Interviewer: The target is a CBS domain-containing protein.

Target sequence: MAVAHILRQKGAAVITVRPADSVQSIVDTLARHRIGAVVVVDEAGAIAGIVSERDVVRAMAGDLAGVASRTAGDIMTTKVVTCTPADSEADLMQMMTESRIRHLPVVANGRLAGMVSIGDVVKLRIETMEAEADQMKSYIASAG

Starting minibinder sequence: SPEEDYEFYKDYLQEALEILLEILEVNPENASEVLTRAEERVEELEEKVKSRGLRVFRPQVRDLQRLMKSVLQIRRQNLEEEEEEEEEEEEEE

The predicted pose of the binder on its target:
């Protein structure tokens, strides 16, 4: 299962912020963890939204002076498309292409379990294709 | 030969990965130039495959070409949406 495989490679920690967290705190979090988006969770642990680098840039472009008083809740995207651990690589690419999104929070058992980026999917696809090619090389060498 | 096709395909995979990472990591400041260069590299790879004439790995190469084009399309659309939203906000003021 592609999603489950990606989550195992990335580890169990899920990086989140709260709706009241400042834009500065979000920028620091994105930079520190070298990620392009972060999930916003409320007090109940439910997904409230997602904040991407794009959301931050839009907020700055719209009102650079006012951005200091803004929070995750003010700038987040509330229409969040999610995936499950059972989703395949093809499912992920289709969801990302159709919805024009680069990040999918993973929900398992009603809880946020992680996040998958288009970069994660691409890397997995390349690794899979390389492994298949290596196996075919083995058969070619054995047959000859 | 299948061995020569394998070596070609491994090089192709490596270059495809480099192109994909460049597209995904582009900064908004120089995105147009970076995406244009990436598109040219994808086209060059397509020509390289056509002139080479693979017997093995053809479906894999086709799938990877589609992947590169899909990722490029997503990235361009995201940047165009940002430009459109900025223009709408300015007009409302």
């Amino acid at each position: 299962m592609a999603v489950a495989h990606i989550l195992r490679q990335k580890g169990a920690a899920v990086i989140t912020v709260r709706p009241a967290d400042s834009v500065q705190s979000i920028v620091d979090t994105l930079a520190r963890h070298r990620i392009g988006a972060v999930v916003v969770v409320d007090e109940a642990g439910a997904i409230a939204g997602i904040v991407s680098e794009r959301d931050v840039v839009r907020a700055m472009a719209g009102d650079l002076a006012g951005v200091a008083s803004r929070t995750a809740g003010d700038i987040m995207t509330t229409k969040v498309v999610t995936c499950t651990p059972a989703d395949s690589e093809a499912d992920l690419m289709q969801m990302m292409t159709e919805s024009r999104i680069r990040h999918l929070p993973v929900v398992a058992n009603g809880r946020l379990a992680g996040m998958v980026s288009i970069g994660d999917v691409v890397k997995l696809r390349i690794e899979t294709m390389e492994a298949e090619a290596d196996q075919m090389k083995s058969y070619i060498a054995s047959a000859g | 030969s299948p061995e020569e096709d394998y070596e070609f395909y491994k090089d192709y995979l490596q270059e495809a990965l480099e192109i994909l990472l460049e597209i995904l990591e582009v900064n908004p400041e120089n995105a147009s130039e970076v995406l244009t260069r990436a598109e040219e590299r994808v086209e060059e790879l397509e020509e390289k495959v056509k002139s080479r004439g693979l017997r093995v790995f053809r479906p894999q190469v086709r799938d990877l070409q589609r992947l590169m084009k899909s990722v490029l399309q997503i990235r361009r659309q995201n940047l165009e949406e940002e430009e459109e939203e900025e223009e709408e906000e300015e007009e409302e003021e």

Designer: Every structure and binding effect discussed here is predicted, not measured.

Interviewer: What does the replacement E82I do to the starting binder?

Designer: Its predicted effect is neutral. Binder Glu82, in helix 3, lies against target Arg54 and forms a salt bridge with it. Isoleucine only grazes that arginine, and binder Leu13 loses contact with target Ile126. The salt bridge seems dispensable. The starting design remains our reference, the best so far.

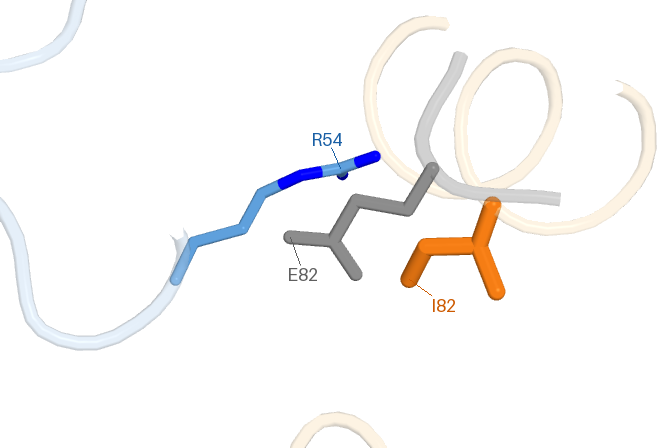
E82I beside target Arg54, with the old side chain gray, the new one orange and target residues blue. Only one of the repeated predictions is pictured each time, with dashes for its possible hydrogen bonds; the discussion ignores those that don't recur across predictions.

Interviewer: And E82Q, at the same position?

Designer: By the model, binding is about as likely as before. Glutamine keeps glutamate's shape without its charge and only brushes target Arg54, again suggesting that this charge pair adds little.

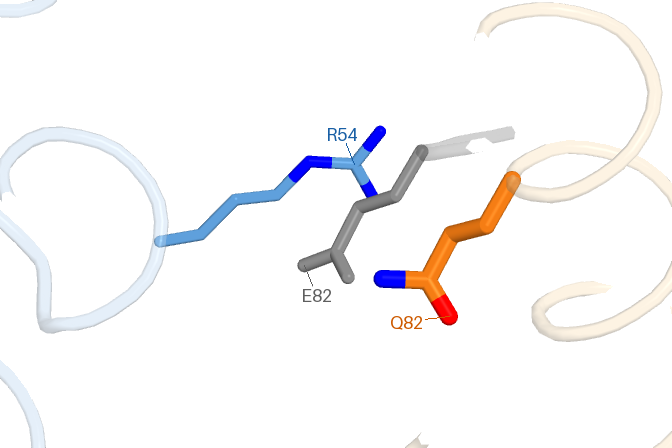
E82Q beside target Arg54.

Interviewer: What about E85K, a turn further along helix 3?

Designer: The prediction hardly moves. Binder Glu85 has only a glancing contact with target Arg54, and lysine finds no lasting partner, so reversing the charge probably disturbs little.

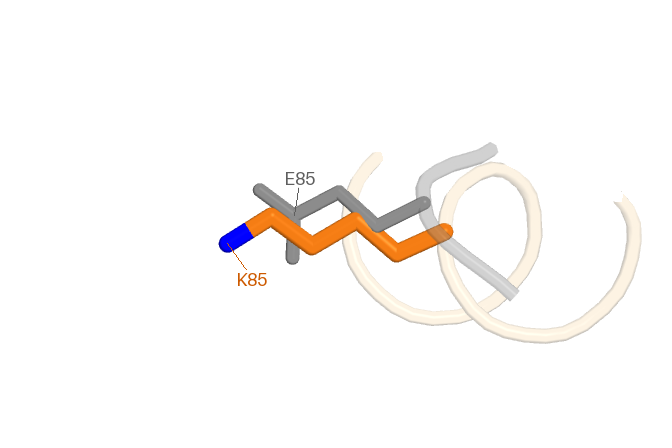
E85K, with the old binder laid onto the new pose.

Interviewer: How does E3M fare in helix 1?

Designer: This design is more likely to bind, by the model. Glutamate skims target Ile140, whereas methionine rests against target Lys137. Lysine has a long hydrocarbon stem beneath its charge, which may suit a flexible nonpolar neighbor. E3M enters the reference.

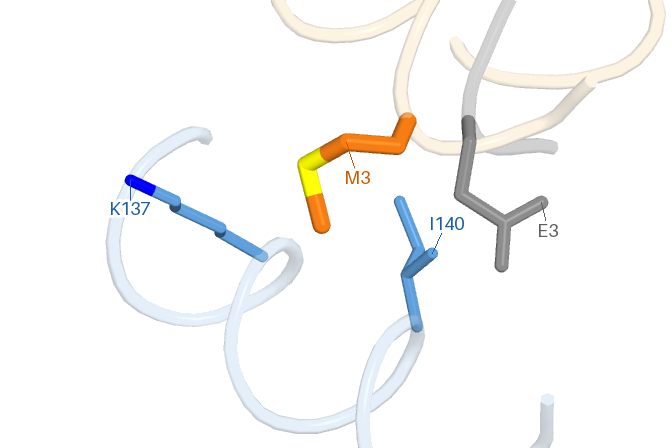
E3M with target Lys137 and Ile140.

Interviewer: What happens with K10N/L13Y/L24V/F57W?

Designer: The predicted effect is strongly negative. In the reference, binder Lys10 forms salt bridges with target Glu130 and Asp134. Binder Leu13 meets target Ile126, Met129 and Glu130, binder Leu24 covers target Ile118 and Val122, and the binder's loop residue Phe57 touches target Ala133, Met136 and Ile140. The variant cannot be placed reliably, so lost charge pairing and poor fit are only possible explanations. The reference stands.

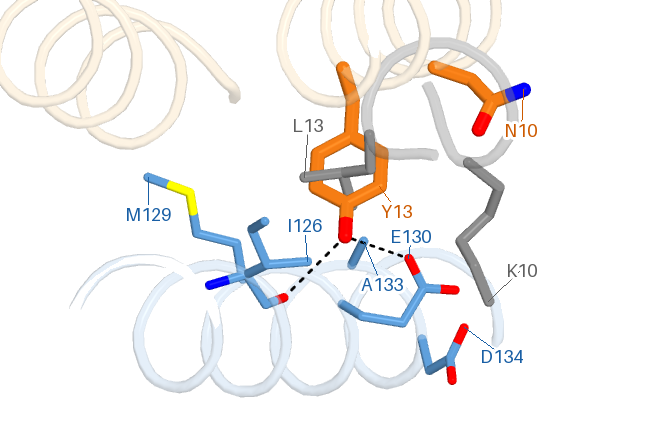
L13Y and K10N with target Ile126, Met129, Glu130, Ala133 and Asp134.

Interviewer: And the combination P2I/Y6Q/L24V/E81G?

Designer: Binding becomes much less likely, by the model. Beforehand, binder Pro2 sits on target Ile140, and binder Tyr6 lies along target Ala133 and Lys137 while hydrogen bonding to Asp134. Binder Glu81 pairs with target Arg100. This step removes a ring, shortens binder Leu24 and puts glycine in a helix. Any of these could hurt, but the new arrangement is too uncertain to say which.

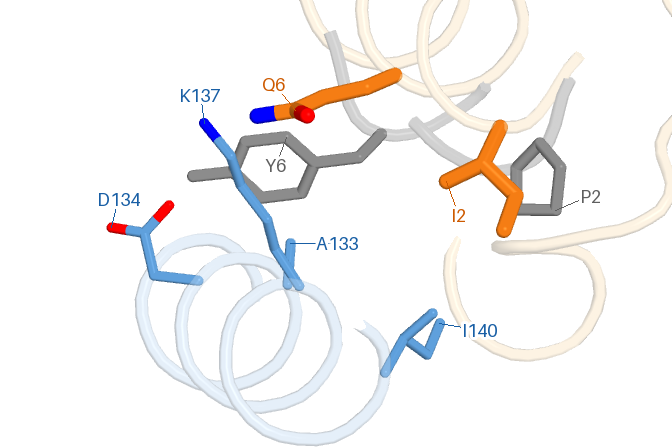
Y6Q and P2I with target Ala133, Asp134, Lys137 and Ile140.

Interviewer: What comes of Q73F/R75H/N78Q/E89I, all in helix 3?

Designer: A large positive predicted effect, and all four join the reference. Binder Phe73 reaches target Thr97 and Arg100, where glutamine had no stable contact. Binder Arg75 held a positive charge near target Arg102; histidine instead hydrogen bonds to that arginine and nestles against it and target Ile118.

Binder Gln78, longer than the asparagine that skimmed this patch, leans on target Arg54 and Arg102 and hydrogen bonds to Arg102 and the backbone of Arg100. Binder Ile89 just grazes target Gly62. Elsewhere, binder Leu24 gains target Gly119, while binder Tyr6 loses its bond to target Asp134 and binder Phe57 leaves target Ala133. Less repulsion and new hydrogen bonds plausibly help, though no single replacement can take the credit.

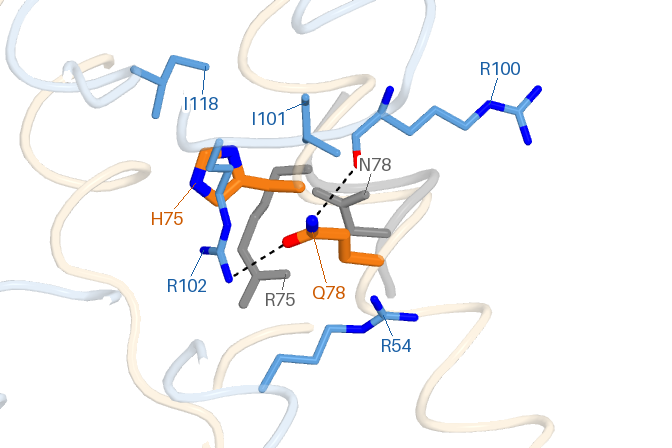
N78Q and R75H with target Arg54, Arg100, Ile101, Arg102 and Ile118.

Interviewer: What does I74V do on that background?

Designer: It leaves predicted binding essentially unchanged. Binder Ile74 contacts target Met96, Thr97 and Arg102. The smaller valine keeps Arg102 and picks up target Ile118, perhaps an even trade. Isoleucine stays.

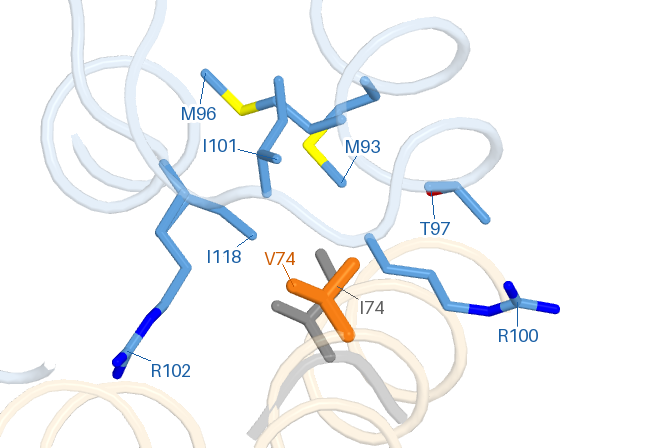
I74V amid target residues including Met96, Thr97, Arg102 and Ile118.

Interviewer: How about Y6W/L24N/V71M/E82Q?

Designer: The model makes this design far less likely to bind. Binder Trp6 keeps target Lys137 and hydrogen bonds to the backbone of Ala133, and binder Met71 adds target Val122 to valine's contact with Ile118. However, binder Asn24 scarcely reaches target Ile118 and Gly119, where leucine covered both and Val122. Binder Gln82 loosens from target Arg54, and binder Gln60 and His75 lose target Glu132 and Ile118, respectively. A polar residue facing a hydrophobic patch makes L24N a reasonable suspect, but it is not isolated.

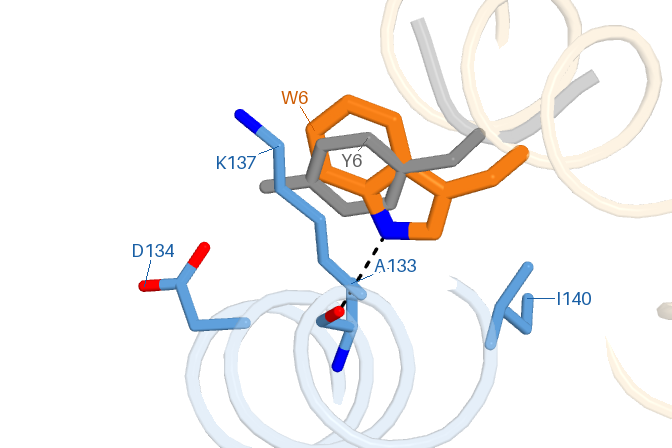
Y6W with target Ala133, Asp134, Lys137 and Ile140.

Interviewer: And E93Q, at the binder's C-terminus?

Designer: The predicted effect is negligible. Neither side chain holds a contact with the target, so the charge probably matters little there.

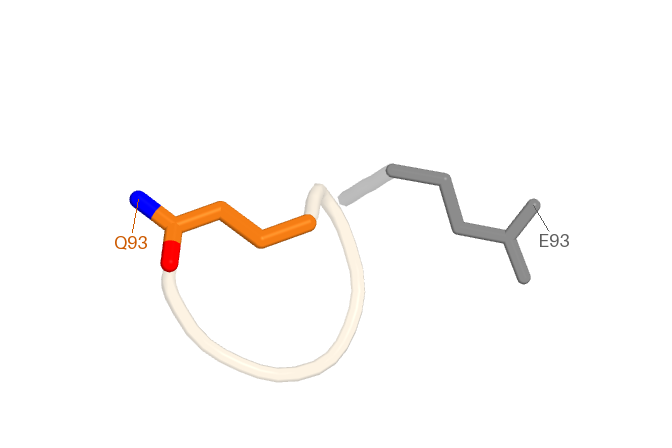
E93Q, with no target residue near enough to draw.

Interviewer: Where does P2F/Y6W/I74F/H75D lead?

Designer: To a large negative predicted effect. In the reference, binder Pro2 and Tyr6 lie along the target's C-terminal helix, binder Ile74 fits against target Met96, Thr97 and Arg102, and binder His75 bonds to that arginine. Larger rings might crowd these sites, but with no dependable structure for the variant, contacts cannot settle the cause.

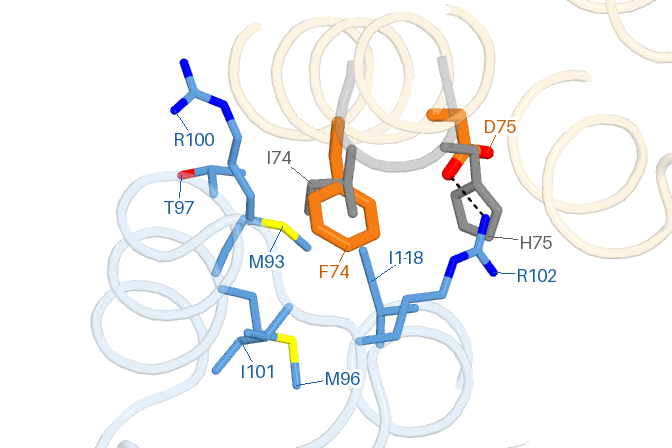
I74F and H75D amid target residues including Met96, Thr97, Arg102 and Ile118.

Interviewer: What about V56L, in the loop before helix 3?

Designer: Binding is neither more nor less likely, by the model. Valine brushes target Met136 and leucine brushes target Ile140, so one marginal contact replaces another.

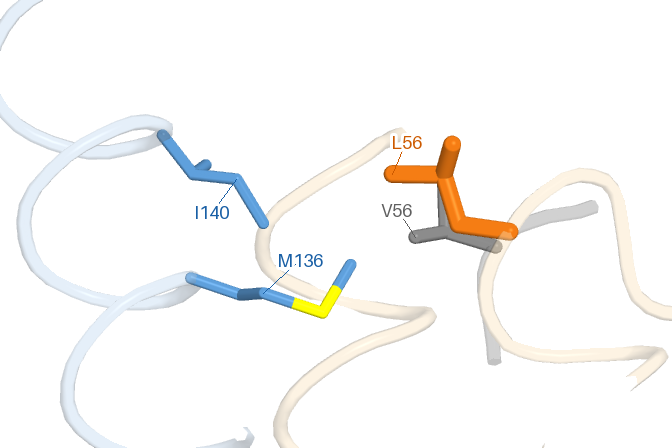
V56L with target Met136 and Ile140.

Interviewer: How does M3L/V26M/F73R/H75Y compare?

Designer: It comes out roughly level in the prediction. Binder Met3 by now rests on target Ile140 and Ala141, while leucine only skims Ile140. Binder position 26 stays out of steady contact. Binder Arg73 gives up most of phenylalanine's packing, and binder Tyr75 stays against target Arg102 and Ile118 without the hydrogen bond. The contacts do not explain why these losses cost so little. The reference is unchanged.

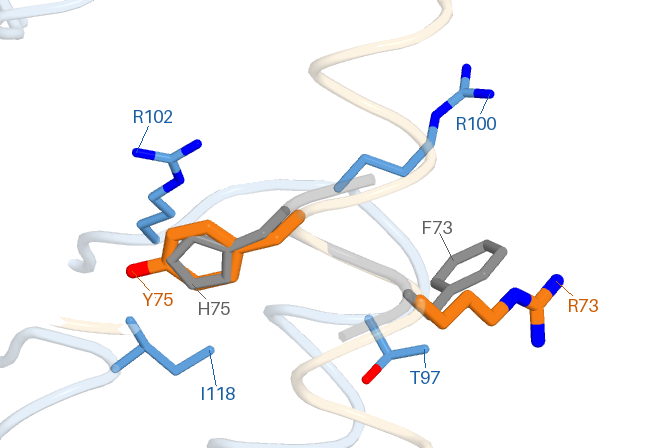
H75Y and F73R with target Thr97, Arg100, Arg102 and Ile118.

Interviewer: What follows from D63E in helix 3?

Designer: No appreciable predicted change. Aspartate hardly reaches target Arg125, while the longer glutamate lies against it and forms a salt bridge. The cost of shedding water may offset that attraction. Aspartate stays.

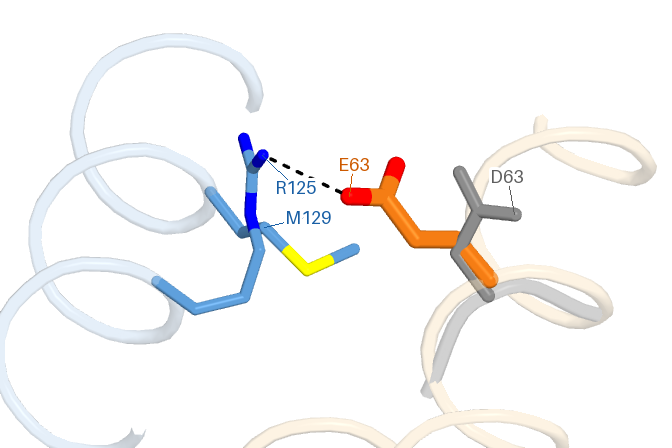
D63E with target Arg125 and Met129.

Interviewer: And E82M?

Designer: The predicted effect is positive, so Met82 joins the binder reference. Glutamate here still touches target Arg54 but no longer forms the salt bridge, and methionine touches the same residue. A long, unbranched nonpolar chain may suit arginine's stem better than branched isoleucine or polar glutamine. Those single replacements come from an earlier background, though, so the comparison is tentative.

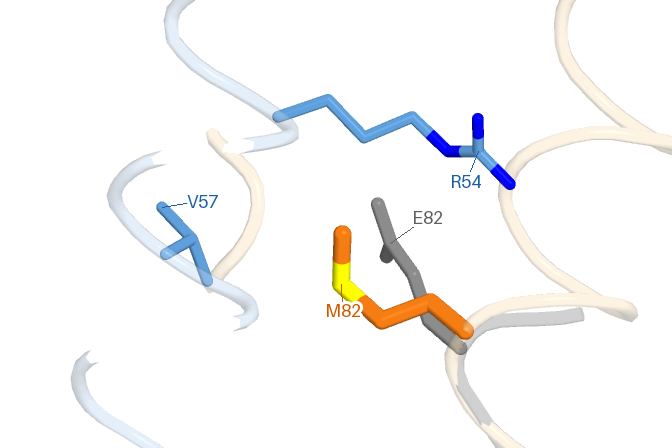
E82M with target Arg54 and Val57.

Interviewer: What does L17K do in helix 1?

Designer: The model finds it about equally likely to bind. Lysine preserves leucine's contact with target Ile126 and adds a salt bridge to target Glu130, while binder Gln60 gains target Met129. The charge pair may merely compensate for lower hydrophobicity. Leucine is retained.

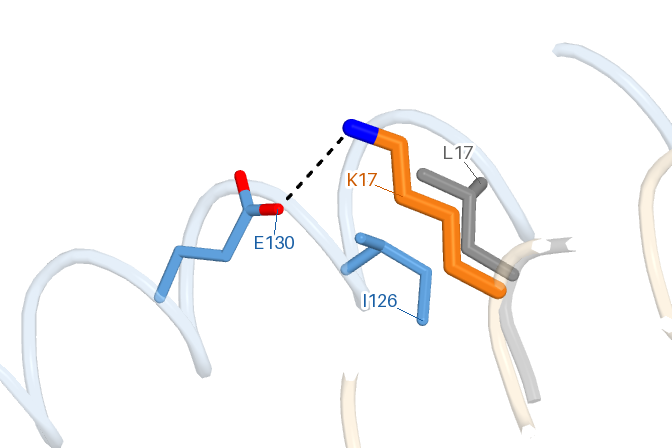
L17K with target Ile126 and Glu130.

Interviewer: And I74V on the present reference?

Designer: Its predicted effect is again neutral. Isoleucine contacts target Met96, Thr97 and Arg100. Valine loses Met96 but adds target Ile101, Arg102 and Ile118, so this site seems to accept either branched side chain.

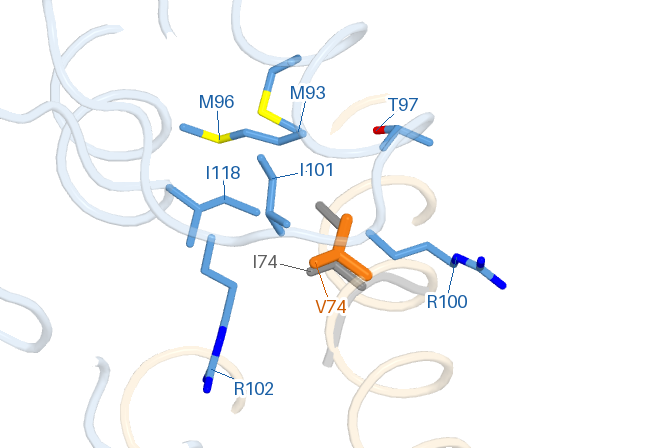
I74V amid target residues including Met96, Thr97, Arg100, Ile101, Arg102 and Ile118.

Interviewer: Which design is best overall?

Designer: The one carrying E3M/Q73F/R75H/N78Q/E82M/E89I. By the model, it is far more likely to bind than the start, and its interface is confidently predicted.

Final sequence: SPMEDYEFYKDYLQEALEILLEILEVNPENASEVLTRAEERVEELEEKVKSRGLRVFRPQVRDLQRLMKSVLFIHRQQLEEMEEEEEEIEEEE

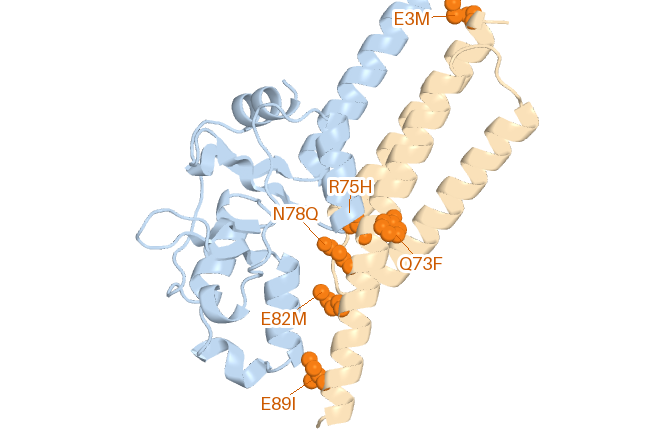
The final complex, with the target pale blue, the binder pale orange and side chains that differ from the start as orange spheres.

Interviewer: So what does this target want from a binder?

Designer: The predictions favor a largely hydrophobic face along the target helix from Ile118 to Ala141. The binder supplies it through Pro2, Met3, Tyr6, Tyr9, Leu13, Leu17, Leu20 and Leu24, supported by Phe57, Leu64, Leu67 and Val71.

Around target Thr97, Arg100, Arg102 and Arg54, they favor packing and uncharged hydrogen bonding: isoleucine or valine at binder position 74, methionine at 82, and Phe73, His75 and Gln78 as a group, with some latitude at 73 and 75. Binder Glu81 and Glu85 pair with target Arg54 and Arg58, although adding salt bridges at binder positions 17 or 63 brings no predicted gain.

They lean against arginine at binder position 75, beside target Arg102. They also counsel caution about shrinking binder Leu24 or replacing binder Tyr6: every step doing either is much less likely to bind, by the model, though always with other replacements alongside.